Variants of a minibinder against a probable nicotinate-nucleotide adenylyltransferase

The target was a probable nicotinate-nucleotide adenylyltransferase from Gammaproteobacteria.

Target sequence: MIAVFGGTFDPVHFAHLKMAQAVRVALGVDELRLLPCGRPPHRVPTEASVEQRRSMLEMALEDQPGLIMDDRELSRPGPSYMVDTLASMRQQYPADPIVLIMGLDALSALHRWHHWQDLFQYAHILVLGRPGYKASENKVLSSFLSSRWSQDLADLSSHPSGRIISLDLGLIDVSSTQIRDKIAHGEDVSTLLPQTVYEYIQAQGLYT

Starting binder sequence: KTKYEEALEDIIEFFKDFFDALGDYMEQEGYDPNDPAQVFKAFLEFEPLLREAFIEFFEDIYRQLQ

Predicted starting complex, target first:
């Protein structure tokens, strides 16, 4: 089983790390990949550069056993799409289950991702949030997902791709947007990030 | 509202969401929305990608009206 946690990580924070470790344990895998987005699938650019996000993620993972960076999107020129990343992984691992981990906000916008309908050819989706959450008000997305929902975590091991499961790990009240907003308003975020990441953000003058 | 009025509203919303998704597809693939031949070509490529969504949606409508 190949577990992938995709995100912008702008910046990476403790909620990312705690959720990644909890998912790694829940899936029973030795290793979980954090995969930084090389170019956002939407029009909204990241505030930190590719190299700044890579550096922060490297720092954050130094003391995180079982969490590794997969930087394949950062190493490619041009736009990066999750469907292409998953297709690349499927070529490398033809039969292994591949699990894409995402939050509820990412799921609610899934229908805007480049070739989002093809994701289930390559991977399962594990959404972090309350069971039974609908993909918001979009009728096409909710109807597309309706036959793919599973209630059995064992489906992720029994099939290489094609399922979506909700896993509720508890309330996570911290987001990269909240951290960026706090920094912009002069609020202290030192407890929300690894110390090395916090010091890097300050040294770089990020999110001010 | 009657169940038939609710079903009609859901059908209208589904097609609105479908055409919004077709617009996103055309932008992503570089189709010109002002060229009717390109719009038709994009539709023929895109509709099969959402066929399962159509089936599941109208099966759900059918169950609502039972």
């Amino acid at each position: 089983m190949i577990a992938v946690f995709g995100g912008t990580f702008d910046p990476v924070h403790f909620a990312h790390l705690k959720m990644a470790q909890a998912v790694r344990v829940a899936l029973g895998v030795d290793e979980l990949r954090l995969l930084p987005c090389g170019r956002p699938p939407h029009r909204v650019p990241t505030e930190a550069s590719v190299e700044q996000r890579r550096s922060m993620l490297e720092m954050a993972l130094e003391d995180q056993p079982g969490l590794i960076m997969d930087d394949r999107e950062l190493s490619r020129p041009g736009p990066s799409y999750m469907v292409d990343t998953l297709a690349s992984m499927r070529q490398q691992y033809p039969a292994d289950p591949i699990v894409l981990i995402m939050g509820l906000d990412a799921l609610s916008a899934l229908h805007r991702w480049h070739h989002w309908q093809d994701l289930f050819q390559y991977a399962h989706i594990l959404v972090l949030g309350r069971p039974g959450y609908k993909a918001s008000e979009n009728k096409v997305l909710s109807s597309f997902l309706s036959s793919r929902w599973s209630q059995d975590l064992a489906d992720l091991s029994s099939h290489p791709s094609g399922r979506i499961i909700s896993l509720d790990l508890g309330l996570i009240d911290v987001s990269s947007t909240q951290i960026r907003d706090k920094i912009a308003h002069g609020e202290d975020v030192s407890t929300l990030l690894p110390q090395t990441v916090y010091e890097y953000i300050q040294a770089q003058g990020l999110y001010t | 509202k009657t169940k038939y009025e609710e079903a009609l509203e859901d059908i209208i919303e589904f097609f609105k969401d479908f055409f919004d998704a077709l617009g996103d597809y055309m932008e992503q693939e570089g189709y010109d929305p002002n060229d009717p031949a390109q719009v038709f070509k994009a539709f023929l490529e895109f509709e099969p990608l959402l066929r399962e969504a159509f089936i599941e949606f109208f099966e759900d409508i059918y169950r609502q009206l039972q």

All structures and effects on binding here are a model's predictions, plausible perhaps, but never measured.

The first design, the E52Q variant, was predicted to bind the target worse than the start. E52, on the binder's second helix, had formed a salt bridge with the target's R148, whereas glutamine only grazed that arginine and the neighboring S147. Glutamine has nearly the shape of glutamate without its negative charge, so the missing charge was the likely cause. E52 was kept.

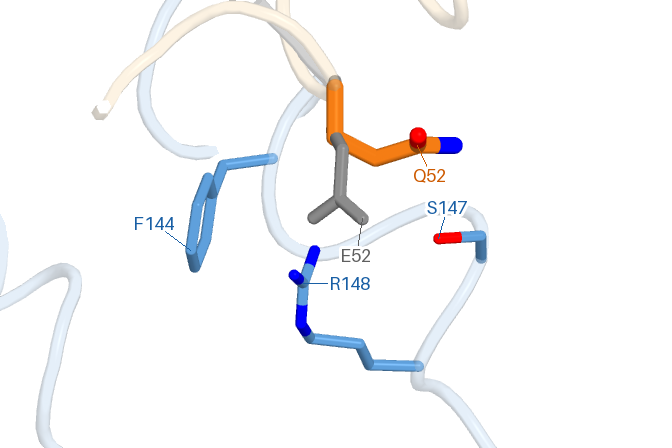
E52Q beside the target's F144, S147 and R148, with the old side chain in gray, the new one in orange and the target's residues in blue. In every panel, a dashed line is a polar contact in that particular model; some don't hold up in repeat predictions, and the text doesn't count them.

Predicted affinity for the F18V variant went down sharply. F18, on the binder's first helix, had only brushed the target's V140, yet with valine there the model could no longer place the binder reliably. So light a contact did not explain the loss. The large ring may have supported the binder's own packing, which a small, beta-branched valine would do poorly. The change was dropped.

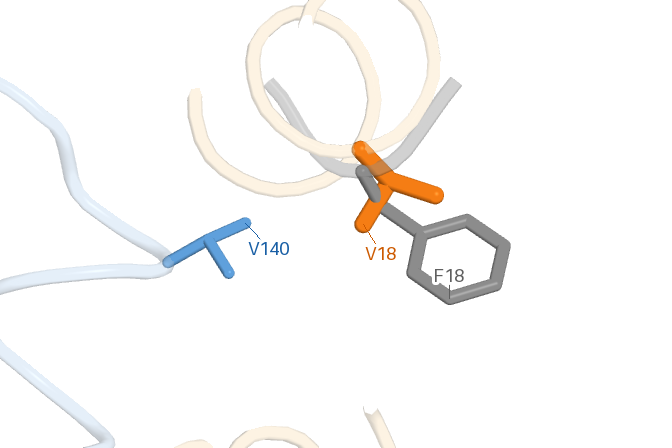
F18V on the binder, shown with the target's V140.

The model suggested that F14Q left affinity for the target far lower than before. In the starting design, F14 on the first helix lay against the target's K139 and V140, while the glutamine variant had no dependable binding arrangement. A phenyl ring suits a surface made of a valine and the carbon chain of a lysine, and a polar amide probably could not cover it as well. The start remained the best design so far.

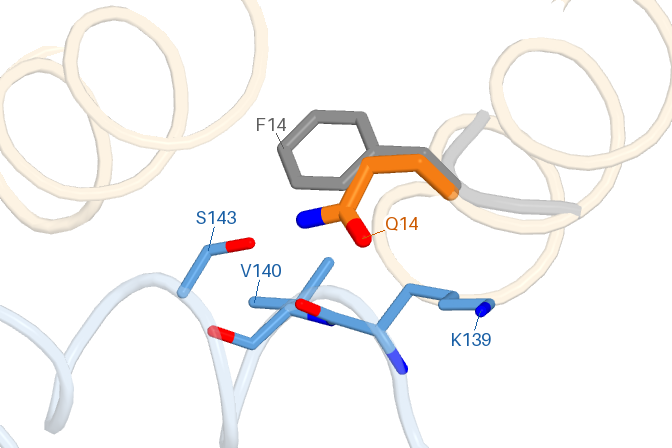
F14Q laid onto the earlier design's pose, near the target's K139, V140 and S143.

In the D17K variant, the modelled interaction with the target was greatly weakened. D17, on the first helix, had rested against the target's N138 and V140 and made a hydrogen bond to the backbone of its K139. With lysine, the binder's position became uncertain. A short carboxylate can accept a hydrogen bond from a backbone NH, which lysine's side chain cannot, and the change probably also brought positive charge near the target's K139. D17 stayed.

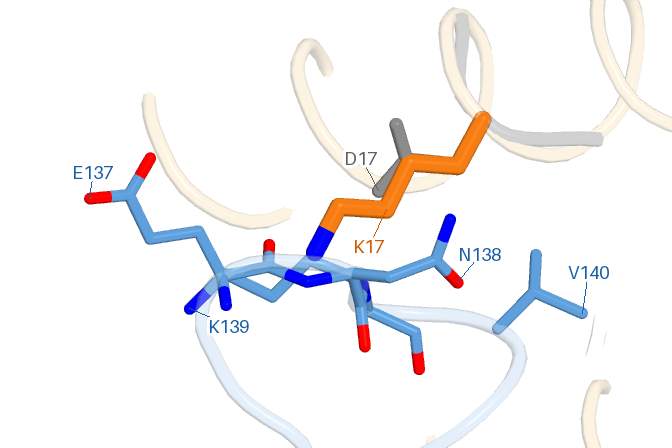
D17K overlaid on the earlier design's pose, with the target's E137, N138, K139 and V140.

The A21I variant was predicted to bind the target better. Alanine at this first-helix position had made no consistent contact, but isoleucine reached the target's H111, W116 and V140. The larger nonpolar side chain presumably filled space that a methyl group had left open. Elsewhere, the binder's D20 gained a salt bridge with the target's R112, the binder's E52 gained a hydrogen bond to the target's S147, and the binder's D17 came off the target's V140. A21I was carried forward as the best design so far.

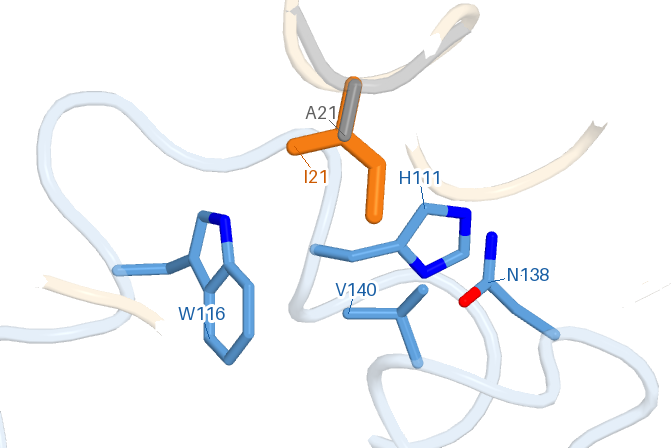
A21I among the target's H111, W116, N138 and V140.

With F46L added to that design, predicted affinity went up. Position 46 lay on the binder's second helix, where phenylalanine and leucine alike made only glancing contact with the target's Q117. The salt bridge between the binder's D20 and the target's R112 disappeared, so the contacts offered no explanation for the gain. A smaller hydrophobic side chain might have let the helices settle differently, but that was conjecture. A21I+F46L became the best design so far.

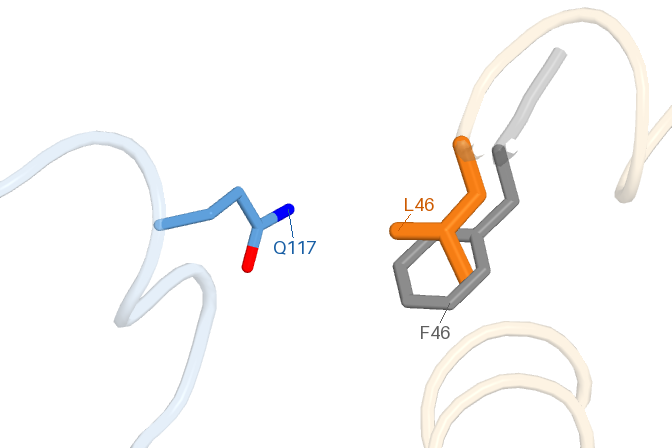
F46L on the binder, shown with the target's Q117.

The model suggested that D17K, now made on A21I+F46L, left affinity far lower than before. Here the binder's aspartate had touched the target's N138 and retained its hydrogen bond to the backbone of the target's K139. Lysine again gave no trustworthy complex. Since D17 no longer leaned on the target's V140 in this background, the repeated loss pointed toward the hydrogen bond or the charge, and the two accepted changes did not compensate. D17K was discarded.

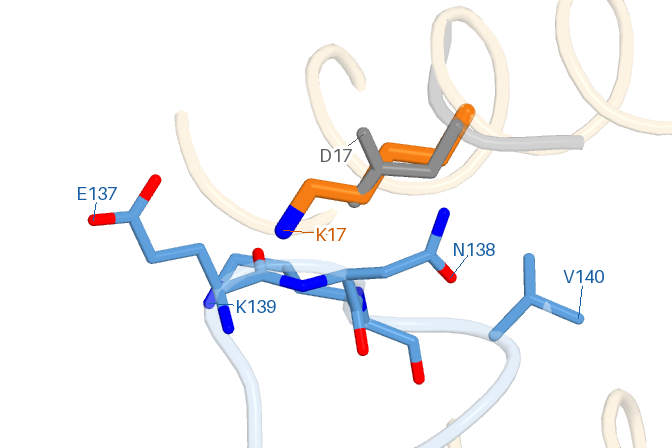
D17K superimposed on the earlier design's pose, beside the target's E137, N138, K139 and V140.

In the E56A variant, the computed interaction with the target was strengthened. E56, on the second helix, had lain against the target's S143 and S147 without a salt bridge, and alanine kept only the contact with S143. Alanine favors helices and avoids the cost of stripping water from an unpaired charge, either of which may have helped.

Contacts also shifted farther away. The binder's Y25 met the target's H115, and the binder's Q28 traded contact with the target's H114 for a hydrogen bond to the target's backbone at R112. The target's W116 now lay against the binder's L49 instead of its I21 and L50. The gain could have come from this rearrangement as much as from the local change. A21I+F46L+E56A became the best design so far.

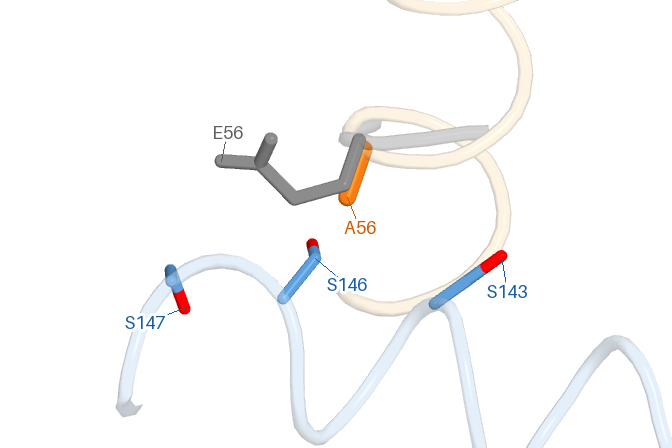
E56A next to the target's S143, S146 and S147.

The E13V variant was expected to bind the target about as well as the best design so far. On the first helix, glutamate and valine both rested against the target's K139. The glutamate had formed no salt bridge with that lysine, which may be why removing its charge made little difference. The change was not adopted.

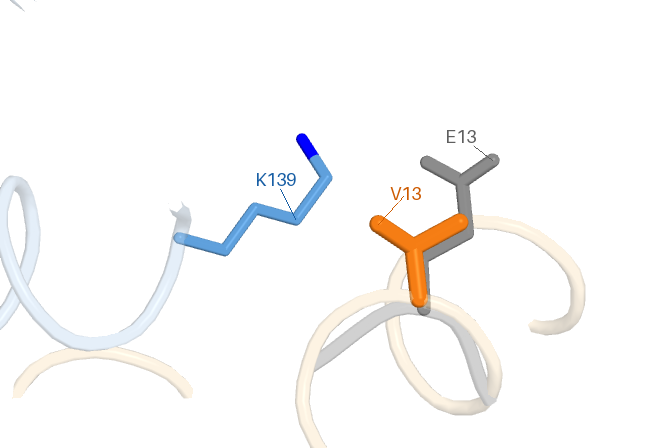
E13V on the binder, shown with the target's K139.

Predicted affinity for the E52K variant went down. In the best design so far, E52 on the second helix lay against the target's F144 and paired with its R148. Lysine held no lasting contact with the target. As with glutamine earlier, the loss of the salt bridge was the simplest reading, and a positive side chain would also tend to turn away from the arginine. Glutamate was retained.

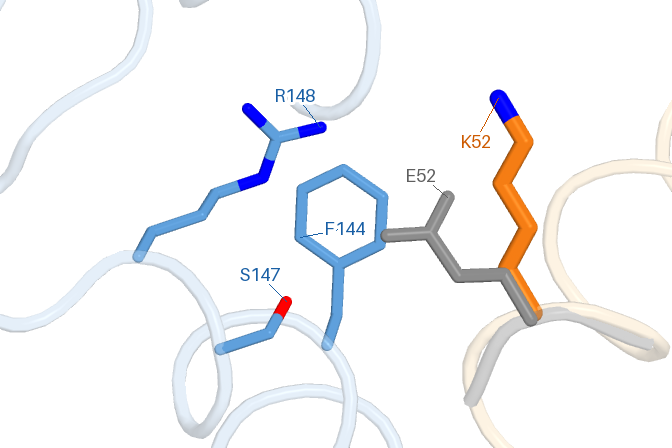
E52K near the target's F144, S147 and R148.

The model suggested that F14D left affinity much lower than before. The first-helix phenylalanine had still covered the target's K139 and V140, and with aspartate no convincing placement of the binder emerged. An acid near a lysine might look attractive, but aspartate is short and offers a valine almost no nonpolar surface. Together with F14Q, this implied that the position depended on hydrophobic bulk. F14 stayed.

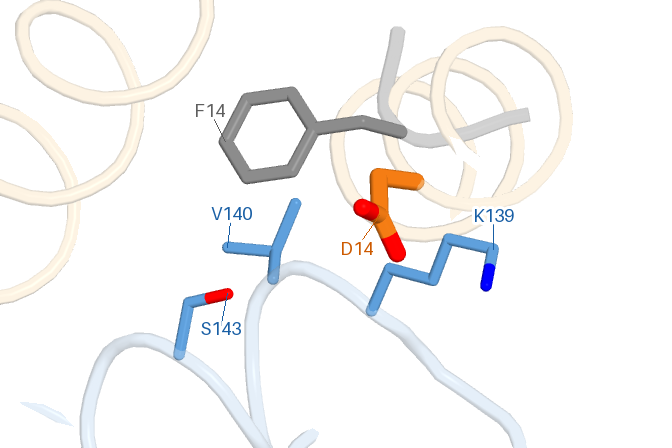
F14D laid onto the earlier design's pose, with the target's K139, V140 and S143.

In the L49K variant, the predicted interaction with the target was roughly preserved. L49, on the second helix, had nestled among the target's W116, Q117, V140 and F144. Lysine kept only Q117 from that group and reached the target's D118, forming a salt bridge. Meanwhile the binder's I21 and L50 returned to the target's W116, and the binder's Q28 went back to the target's H114, giving up its backbone hydrogen bond. The binder's Y25 and E29 no longer pressed against the target's H115. The new charge pair and restored packing seemed to balance what was lost, and the change was not carried forward.

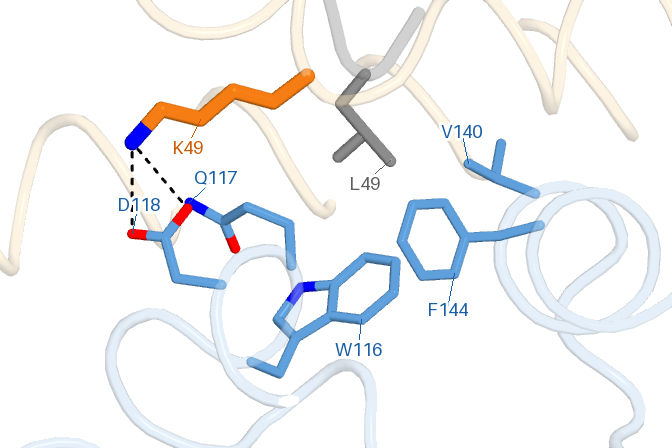
L49K among the target's W116, Q117, D118, V140 and F144.

The E52R variant was predicted to bind the target worse. Arginine kept this second-helix position in contact with the target's F144, but it put a positive charge close to the target's R148, where glutamate had made a salt bridge. Glutamine, lysine and arginine had each lost that pairing and each lowered predicted affinity, which suggested that the negative charge mattered and that touching the target's ring was not enough. E52 was kept.

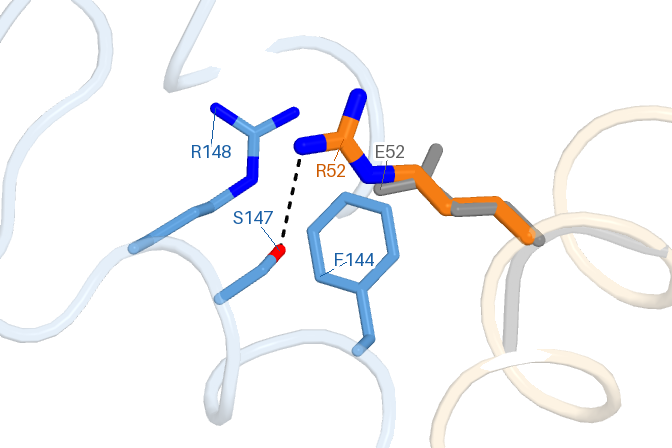
E52R beside the target's F144, S147 and R148.

Predicted affinity for the E13Y variant stayed about the same. Tyrosine lay against the target's K139, just as glutamate and valine had at this first-helix position. An acid, a small branched side chain and an aromatic ring all fared alike, so this contact appeared to ask for little in the way of specific chemistry. The best design so far was unchanged.

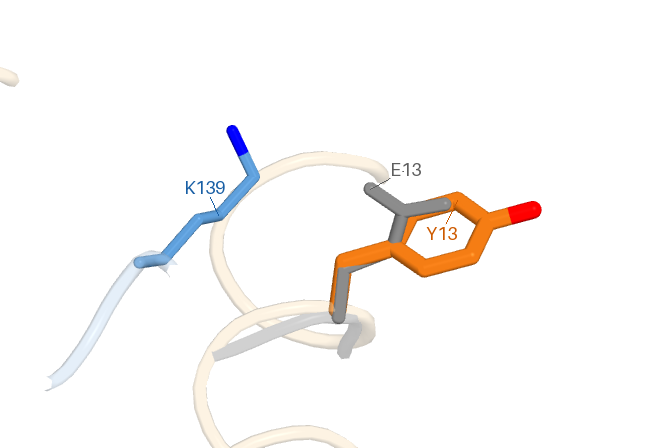
E13Y on the binder, next to the target's K139.

The model suggested that Q28E left affinity about where it was. Q28, on the first helix, had made a hydrogen bond to the backbone of the target's R112. Glutamate instead lay against the target's H114 and hydrogen-bonded to it. A carboxylate cannot donate a hydrogen bond as an amide can, but it can accept one from histidine, so one polar contact apparently stood in for another. The change was not kept.

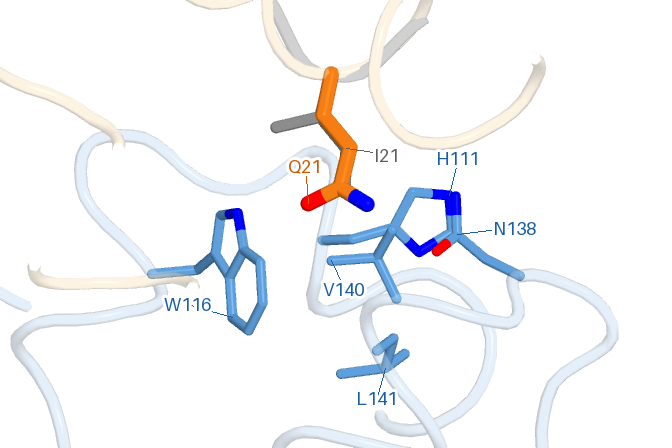
I21Q laid onto the earlier design's pose, near the target's H111, W116, N138, V140 and L141.



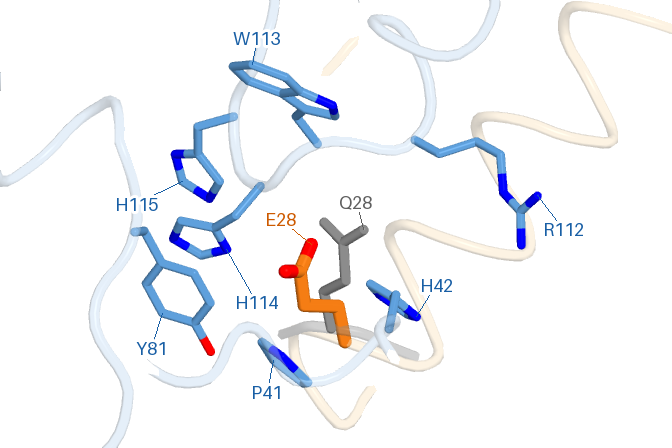
Q28E near the target's R112, W113, H114 and H115.

Just before Q28E, the I21Q variant had been made on the same background, and its modelled interaction with the target was greatly weakened. I21, on the first helix, had rested on the target's H111 and V140, while glutamine left the binder without a reliable position. With alanine also inferior to isoleucine, the site seemed to call for both bulk and nonpolar character. I21 was retained.

The best design overall was A21I+F46L+E56A. It was predicted to bind far better than the start, and its interface was modelled with confidence.

Final binder sequence: KTKYEEALEDIIEFFKDFFDILGDYMEQEGYDPNDPAQVFKAFLELEPLLREAFIAFFEDIYRQLQ

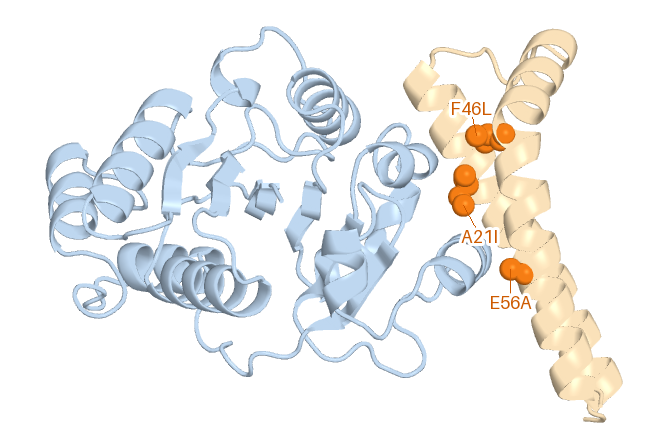
The whole final complex, with the target in pale blue, the binder in pale orange and the side chains changed by A21I+F46L+E56A as orange spheres.

Against this target, the predictions favored a binder that covered the target's V140 and its surroundings with hydrophobic side chains: F14 and I21 from the first helix, with F18 retained nearby, and L49 and A53 from the second helix extending the cover to the target's F144. They also favored two well-placed acids on the binder, D17 at the backbone of the target's K139 and E52 opposite its R148. Alanine was preferred to glutamate at binder position 56, and leucine to phenylalanine at 46, the latter for reasons the contacts did not reveal. Binder positions 13, 28 and 49 tolerated the replacements tried. The predictions argued against polar side chains at binder positions 14 and 21, valine at 18, lysine at 17, and giving up the negative charge at 52.